# Design review: a nanobody against a DUF3297 family protein

The target is a DUF3297 family protein from Aquincola.

Target sequence: MTDADNRPPLPDHLSIDPRSPHHVAAVFEHDIGIRFNGKEMTNVEEYCVSAGWVKVPAGKTLDRKGRPLLLQLKGKVEPFYR

Starting nanobody, with both chains numbered sequentially as shown: EVQLQASGGGFVQPGGSLRLSCAASGANLGTYRKGWFRQAPGKEREFVSAISRGLGPGHYYADSVKGRFTISRDNSKNTVYLQMNSLRAEDTATYYCAWWLYTSGGDMYDYWGQGTQVTVSS

In silico complex, binder last:
Amino acid sequence: MTDADNRPPLPDHLSIDPRSPHHVAAVFEHDIGIRFNGKEMTNVEEYCVSAGWVKVPAGKTLDRKGRPLLLQLKGKVEPFYR
Amino acid sequence: EVQLQASGGGFVQPGGSLRLSCAASGANLGTYRKGWFRQAPGKEREFVSAISRGLGPGHYYADSVKGRFTISRDNSKNTVYLQMNSLRAEDTATYYCAWWLYTSGGDMYDYWGQGTQVTVSS
């Protein structure tokens, strides 16, 4: 963390769902990126660094009612602020 | 509270283009999916496209519109756009701007704007 960076640390476990116990509203005031196995990943809905997984919509799609079908992918997770 | 105002509908010939806008006022619900549903006469309302900011940019499309529609947002404004190209008669519907979220328990929280009509006809 640099002296000029006043953004809160990104947590080990984070969800976009405001009702999740892993939701931290303050970090979502900033743009967050996810690197997964060394490459940037989009459409991530939840991650855990220590457990090594992300949750993403299958096929990056939503159903006819706008609901995601989430898959858990195992690998190296590196969240970062843009 | 959150209020959504959709605009940009109209009449267009097959193969034409339209751009829909969804302007929002009130609270910014940054992790909600924001986008569009549509309903044609005699059919259920169906998902069209969404954008989310969350953990990397999220861009979502129904299979029927992939490659023809592009969703975007203006980060300095509270506005989401839907660029609709290569329009077909089957795209004729009332288009609704919405912000929504499904919880892990399956509940849905949503905000809806008034519909804007898109009619694709010769």

Every structure, contact and ranking below was computed; none has been tested at the bench, so whether any of these designs really binds is unknown.

## Round 1: G56A

The starting nanobody served as the first reference, the design each edit is judged against. Gly56 sits in CDR2, where its backbone hydrogen-bonded with the backbone of the target's Ile32, on a strand. The edit added a single methyl group there.

The variant was predicted to bind far more weakly, and the reference stayed as it was. No reliable placement came out for Ala56, so there are no new contacts to read. Perhaps even a small side chain is too much where the backbone runs so close to the target.

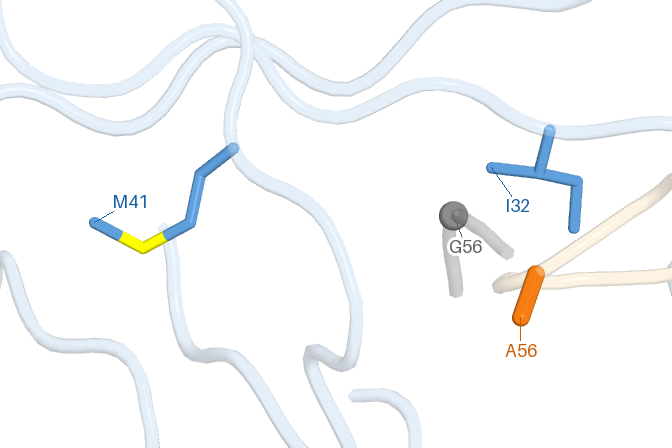
Close-up of G56A with the target's Ile32 and Met41; the old side chain is gray, the new one orange and the target's residues blue. Each close-up shows one of several predicted models, with close polar atoms joined by dashes; the text goes by what most predictions agree on, which may be fewer bonds.

## Round 2: Y102F + D107E

Both edits fell in CDR3. Tyr102 packed on the target's Gly66 and Arg67, and its side chain hydrogen-bonded to the backbone of the target's Lys65. Asp107 had no steady contact. The first edit removed a hydroxyl; the second lengthened an acidic side chain by one carbon.

This pair was expected to be a stronger binder, and both edits were carried into the new reference. Phe102 gave up the hydrogen bond but kept its packing and added the target's Pro68, while Glu107 still touched nothing steadily. Nearby, Leu55, Leu101 and Thr103 picked up the target's Leu14, Ile16 and Asp17 respectively. A nonpolar ring may suit Pro68, but the two edits were not separated.

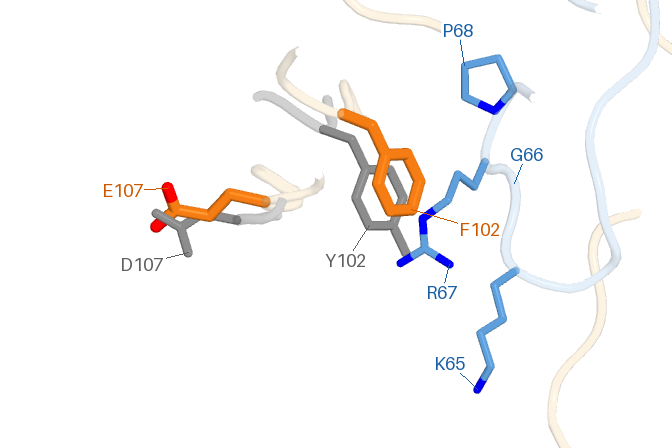
Close-up of Y102F + D107E with the target's Lys65, Gly66, Arg67 and Pro68.

## Round 3: F102E

Phe102, newly in the reference, packed on the target's Gly66, Arg67 and Pro68. This edit replaced its ring with a negatively charged chain. With the target's Lys65 and Arg67 close by, an acid might look attractive on charge alone.

The prediction was much weaker binding, and Phe102 was kept. The model found no dependable position for Glu102. The likely reason is the loss of a broad aromatic surface, which the nearby positive charges did not make up for.

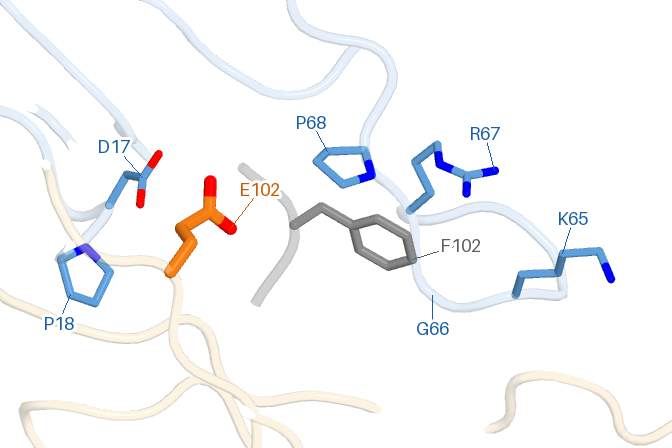
Close-up of F102E, laid onto the earlier design's pose, with the target's Asp17, Pro18, Lys65, Gly66, Arg67 and Pro68.

## Round 4: P57L + F102L

Pro57, in CDR2, made only slight contact with the target's Thr42, Asn43 and Arg82. Phe102 held its packing on Gly66, Arg67 and Pro68. Both became leucine, which is greasy but not aromatic.

Together they were expected to make a far weaker binder, so neither was kept. Neither leucine could be placed with confidence. At position 102, leucine keeps the oily character but loses the flat ring, which may matter; the share owed to P57L remains unknown.

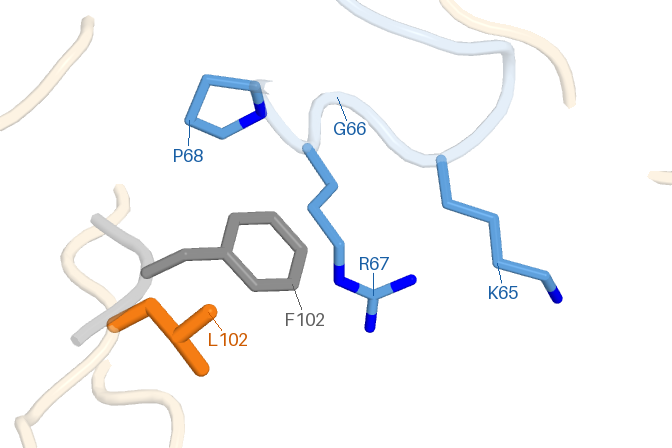
Close-up of F102L, laid onto the earlier design's pose, with the target's Lys65, Gly66, Arg67 and Pro68.

## Round 5: A50Y + R53L

Both positions lie in CDR2. Ala50 only grazed the target's Leu62, whereas Arg53 formed a salt bridge with the target's Asp31. The edits put a large aromatic residue at the first position and an uncharged one at the second.

This variant was predicted to bind more weakly, and the reference did not change. Tyr50 did find a partner, packing on the target's Lys60 and hydrogen-bonding to its backbone, but Leu53 had no steady contact. The whole pose also shifted: Arg33 and Phe37 of the binder swapped some target contacts for others. With so much moving, the loss cannot be pinned on either edit.

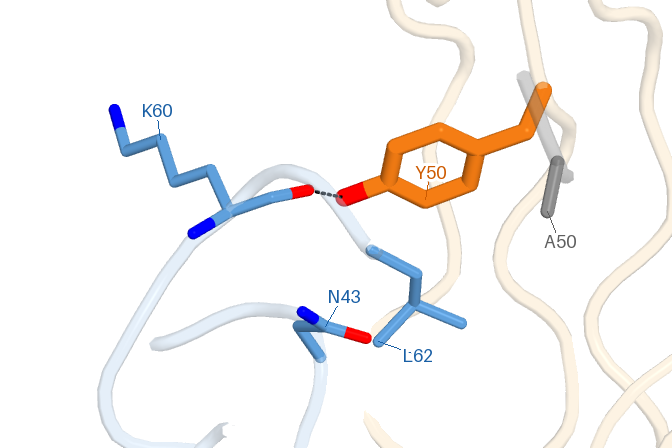
Close-up of A50Y with the target's Asn43, Lys60 and Leu62.

## Round 6: R53T + P57A

Arg53 was again the residue paired with the target's Asp31, and Pro57 again lay lightly against Thr42, Asn43 and Arg82. Threonine is shorter and uncharged; alanine is smaller and lacks proline's rigid ring.

Much weaker binding was predicted, and both original residues stayed. Neither new side chain had a trustworthy position. Losing the charge pair and losing the proline are both possible causes, and this round cannot tell them apart.

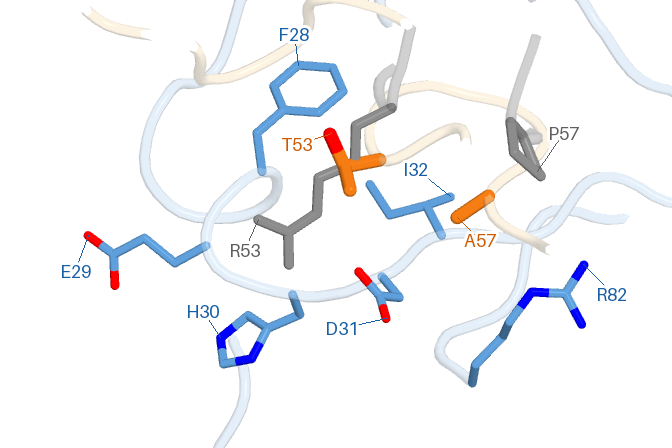
Close-up of P57A + R53T with the target's Phe28, Glu29, His30, Asp31, Ile32 and Arg82.

## Round 7: G30N

Gly30, in CDR1, had no steady contact with the target. The edit gave it a short polar side chain able to hydrogen-bond.

On its own, this edit was expected to yield a stronger binder, and Asn30 joined the reference. Its side chain hydrogen-bonded to the backbone of the target's Phe28, which lies in a helix. The only listed loss was the packing of Leu55 on the target's Glu46. The new hydrogen bond, made where there had been nothing, is the likely source of the gain.

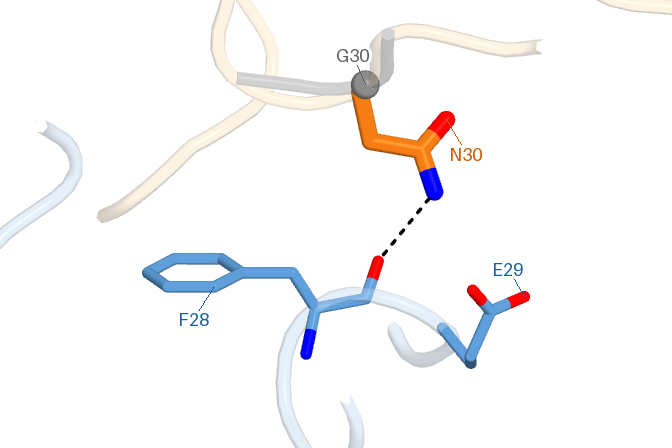
Close-up of G30N with the target's Phe28 and Glu29.

## Round 8: G54P

Gly54, in CDR2, came only lightly near the target's Ile16, Phe28 and Ile32. Proline brought a nonpolar ring to a nonpolar neighborhood, along with a stiffer backbone.

The variant was predicted to bind more weakly, leaving Gly54 in place. Yet Pro54 did pack on the target's Ile16 and Phe28, so the added contacts do not explain the drop. The loop may need the flexibility that glycine allows and proline does not.

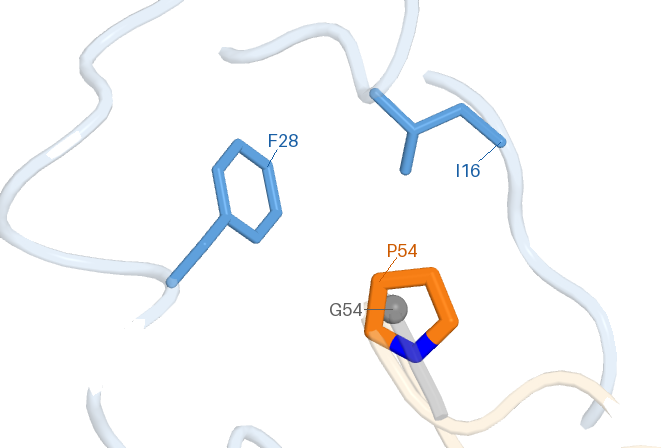
Close-up of G54P with the target's Ile16 and Phe28.

## Round 9: R53H + L55I + F102E

Arg53 still paired with the target's Asp31. Leu55, also in CDR2, packed in a largely nonpolar patch of the target made up of Ile16, Phe28, Ile32, Ile34, Val44, Glu45 and Tyr47, and its backbone hydrogen-bonded with that of Val44. Phe102 packed on Lys65, Gly66, Arg67 and Pro68.

As a set, the three edits were expected to make a far weaker binder, and none was adopted. His53 hydrogen-bonded to the backbone of the target's Phe28, and Ile55 kept most of Leu55's contacts. Glu102 kept only Pro68 and came close to the target's Glu45, a like charge that probably repels it. F102E alone had already brought a large drop, so it may account for much of this one, though the other two edits are not cleared.

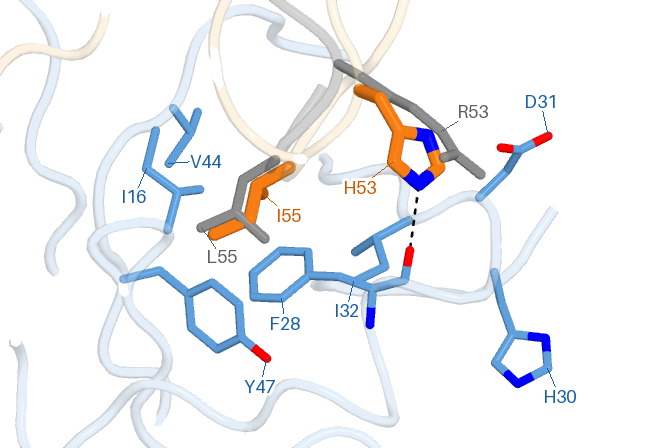
Close-up of L55I + R53H with the target's Ile16, Phe28, His30, Asp31, Ile32, Val44 and Tyr47.

## Round 10: Y32P + F102N + T103P

Tyr32, in CDR1, lay lightly against the target's Pro18. In CDR3, Phe102 kept its packing on the loop from Lys65 to Pro68, and Thr103 packed on the target's Asp17. The edits introduced two prolines and a small polar residue.

Far weaker binding was predicted, and the reference was unchanged. None of the three new residues was confidently placed. Asn102 lacks an aromatic ring, which fits the earlier losses at that position, but the prolines could be equally to blame.

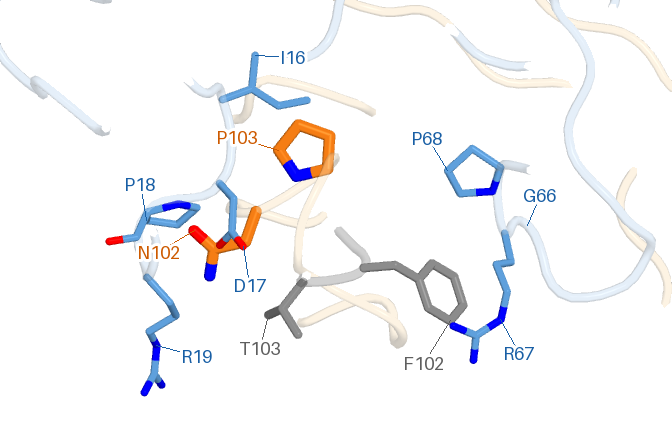
Close-up of F102N + T103P, laid onto the earlier design's pose, with the target's Ile16, Asp17, Pro18, Arg19, Gly66, Arg67 and Pro68.

## Round 11: W100F

Trp100, in CDR3, packed on the target's Gly66, and its side chain hydrogen-bonded to that residue's backbone. Phenylalanine is also aromatic, but smaller and unable to form that bond.

This single edit was expected to weaken binding greatly, so Trp100 stayed. Phe100 had no dependable placement. The lost hydrogen bond and the smaller ring are the probable reasons.

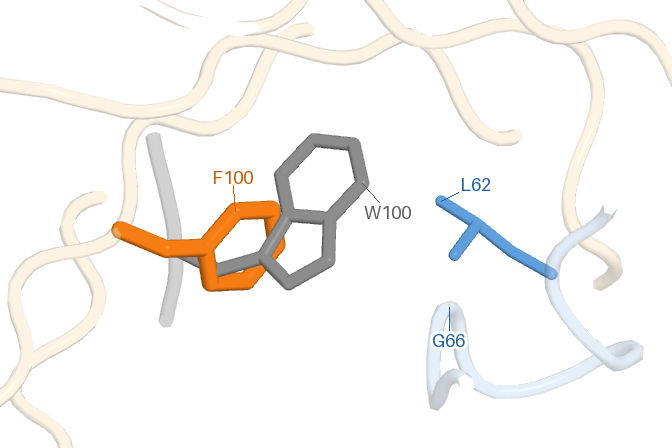
Close-up of W100F, laid onto the earlier design's pose, with the target's Leu62 and Gly66.

## Round 12: R33Y

Arg33, in CDR1, formed a salt bridge with the target's Glu45, on a strand, and packed on Leu62. Tyrosine kept some bulk but gave up the positive charge.

The variant was predicted to bind much more weakly, and Arg33 was retained. Tyr33 had no steady contact. Ser52 gained a hydrogen bond to the target's Asn43, but Glu46 of the binder no longer packed on the target's Arg64, nor Tyr60 on Pro57. Leaving Glu45 without its opposite charge is the likeliest cause.

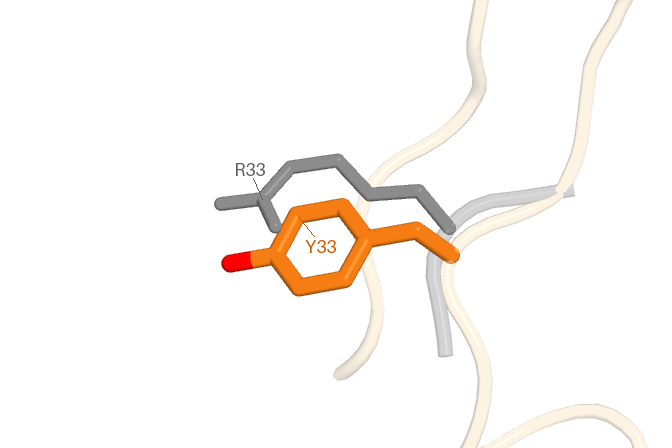
Close-up of R33Y, with the old binder laid onto the new pose and no target residue close enough to be drawn.

## Round 13: N30G + P57S + F102Y

Two of these edits restored starting residues. Asn30 hydrogen-bonded to the backbone of the target's Phe28, Pro57 made slight contacts around Ile32, Thr42, Asn43 and Arg82, and Phe102 packed on the loop from Lys65 to Pro68.

The combination was expected to be a weaker binder, and the reference held. Gly30 touched nothing steadily, and Ser57 stayed at the margins. Tyr102 regained its hydrogen bond to the backbone of Lys65 but lost Pro68. Losing the Asn30 hydrogen bond fits the result, since gaining it alone had helped, but the other edits may have contributed.

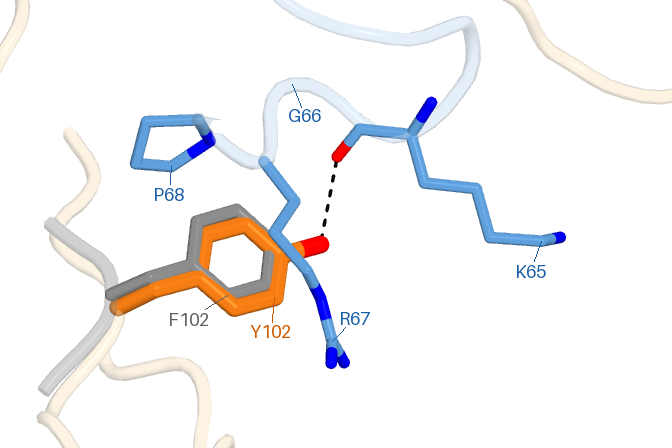
Close-up of F102Y with the target's Lys65, Gly66, Arg67 and Pro68.

## Round 14: T31N + R53V + F102Y

Thr31, in CDR1, packed on the target's Ile16 and Phe28, and its side chain hydrogen-bonded to the backbone of Ile16. Arg53 held its salt bridge with Asp31, and Phe102 its packing on the loop from Lys65 to Pro68.

The trio was predicted to bind more tightly, and all three edits entered the new reference. Asn31 kept Thr31's contacts and added the target's His23. Val53 touched nothing steadily, but the binder's Lys77, in the framework, now formed a salt bridge with Asp31. Tyr102 again hydrogen-bonded to the backbone of Lys65. The slightly larger Asn31 may have helped through its extra contact, though no edit was isolated.

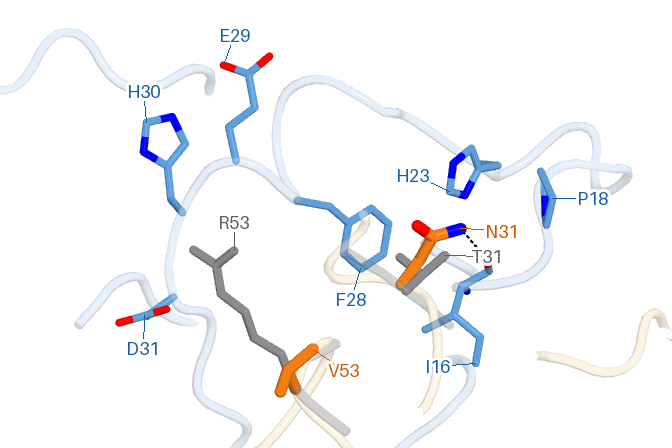
Close-up of T31N + R53V with the target's Ile16, Pro18, His23, Phe28, Glu29, His30 and Asp31.

## Round 15: G56I

Gly56 now shared backbone hydrogen bonds with both Ile32 and Asn43 of the target. Isoleucine is bulky and branched.

Binding was expected to be far weaker, and the glycine stayed. Ile56 could not be placed reliably. As with alanine here, crowding is the simplest explanation.

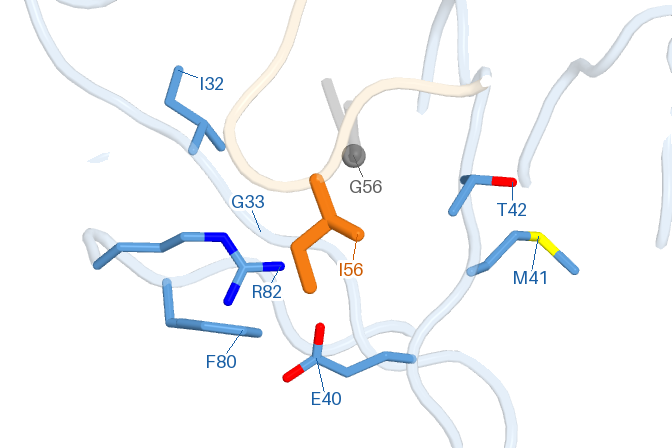
Close-up of G56I, laid onto the earlier design's pose, with the target's Ile32, Gly33, Glu40, Met41, Thr42, Phe80 and Arg82.

## Round 16: W100Y + L101Y + Y102W

This round changed three neighbors in CDR3. Trp100 packed on and hydrogen-bonded to Gly66 of the target, Leu101 packed on Pro18, and Tyr102 packed on Gly66 and Arg67 while hydrogen-bonding to Lys65. All three replacements were aromatic.

The set was predicted to bind far more weakly, and nothing was carried forward. No new side chain had a credible position. Aromatic character alone was evidently not enough; size may matter too, but the edits cannot be separated.

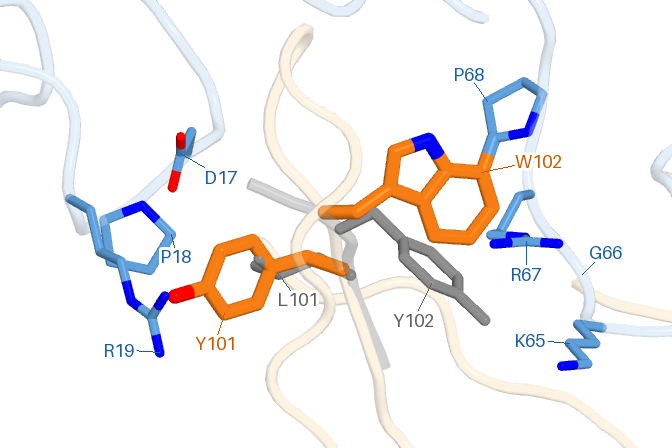
Close-up of Y102W + L101Y with the target's Asp17, Pro18, Arg19, Lys65, Gly66, Arg67 and Pro68.

## Round 17: L101Y + Y109G

Leu101 packed on the target's Pro18. Tyr109, at the far end of CDR3, packed on Pro18 and Arg19 and hydrogen-bonded to Arg19. One edit enlarged a side chain and the other removed one.

A much weaker binder was expected, and both residues stayed. Neither replacement was confidently placed. Glycine cannot replace the contacts of Tyr109's side chain, a probable part of the loss, while the effect of Tyr101 is unresolved.

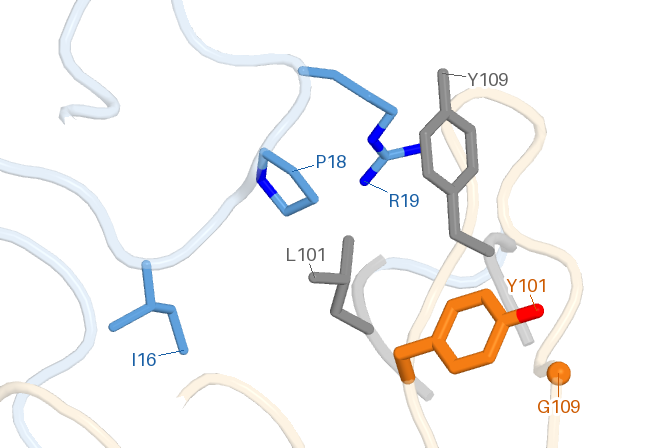
Close-up of L101Y + Y109G with the target's Ile16, Pro18 and Arg19.

## Round 18: G56W + Y109L

Gly56 still made its backbone hydrogen bonds with Ile32 and Asn43, and Tyr109 its contacts with Pro18 and Arg19. The edits placed a very large side chain at the first position and a nonpolar, non-aromatic one at the second.

The pair was predicted to bind far more weakly, so the reference stood. Trp56 packed on the target's Asn43 and Val44 but lost the glycine's backbone bonds, and neighboring Leu55 lost its packing on Ile34 and its backbone bond with Val44. Leu109 kept Pro18 but not Arg19. Bulk at position 56 probably disturbed the loop, with the loss at Arg19 a possible second cause.

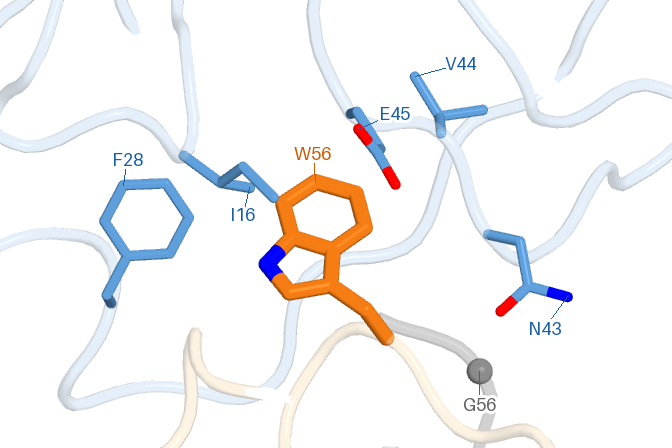
Close-up of G56W, with the old binder laid onto the new pose, and the target's Ile16, Phe28, Asn43, Val44 and Glu45.

## The final design

The best design overall was the reference set in round 14. It differs from the start by G30N, T31N, R53V and D107E, position 102 having returned to tyrosine. It was predicted to bind far more tightly than the starting nanobody. In its modelled interface, Glu107 forms a salt bridge with the target's Arg19.

Final sequence: EVQLQASGGGFVQPGGSLRLSCAASGANLNNYRKGWFRQAPGKEREFVSAISVGLGPGHYYADSVKGRFTISRDNSKNTVYLQMNSLRAEDTATYYCAWWLYTSGGEMYDYWGQGTQVTVSS

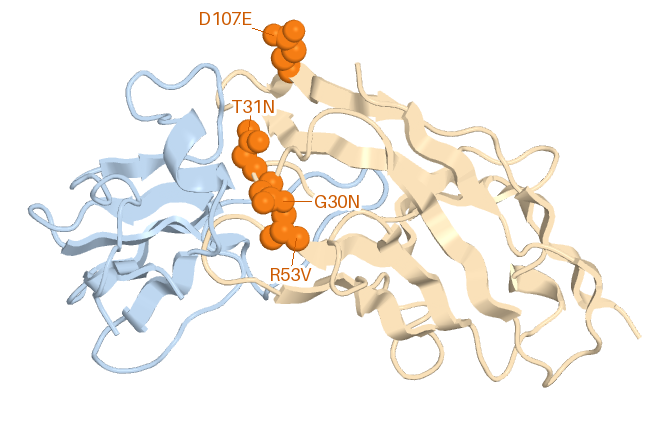
The whole final complex, with the target pale blue, the binder pale orange and the side chains that differ from the start shown as orange spheres.

## What this target wants from a binder

The predictions favor a CDR2 loop that lies close against the target. Position 56 should stay glycine: alanine and isoleucine each failed alone, and tryptophan failed in a pair. Proline at 54 is best avoided. Leu55 fills a mostly nonpolar patch and is worth keeping, though only isoleucine was tried there, in a losing set. Pro57 was replaced only in losing combinations, so its own value is unproven.

In CDR1, the predictions favor a positive charge at 33 to meet the target's Glu45, and asparagine at 30 to reach the backbone of Phe28. Asparagine at 31 looks promising, but it was tested only alongside other edits.

In CDR3, they favor tryptophan at 100 and tyrosine or phenylalanine at 102, against the target's loop from Lys65 to Pro68. The choice between those two remains open, since each appeared in a winning combination. Glutamate at 102 is to be avoided, and leucine, asparagine and tryptophan did poorly there in combinations. Leu101 and Tyr109, which meet Pro18 and Arg19, are safest left alone, although neither was tested singly. Glutamate at 107 offers a plausible charge partner for Arg19.

Position 53 carries a caution. Arg53 paired with the target's Asp31, and losing designs replaced it with leucine, threonine or histidine, yet a winning one carried valine. That salt bridge therefore does not appear essential, at least when Lys77 can meet Asp31 instead.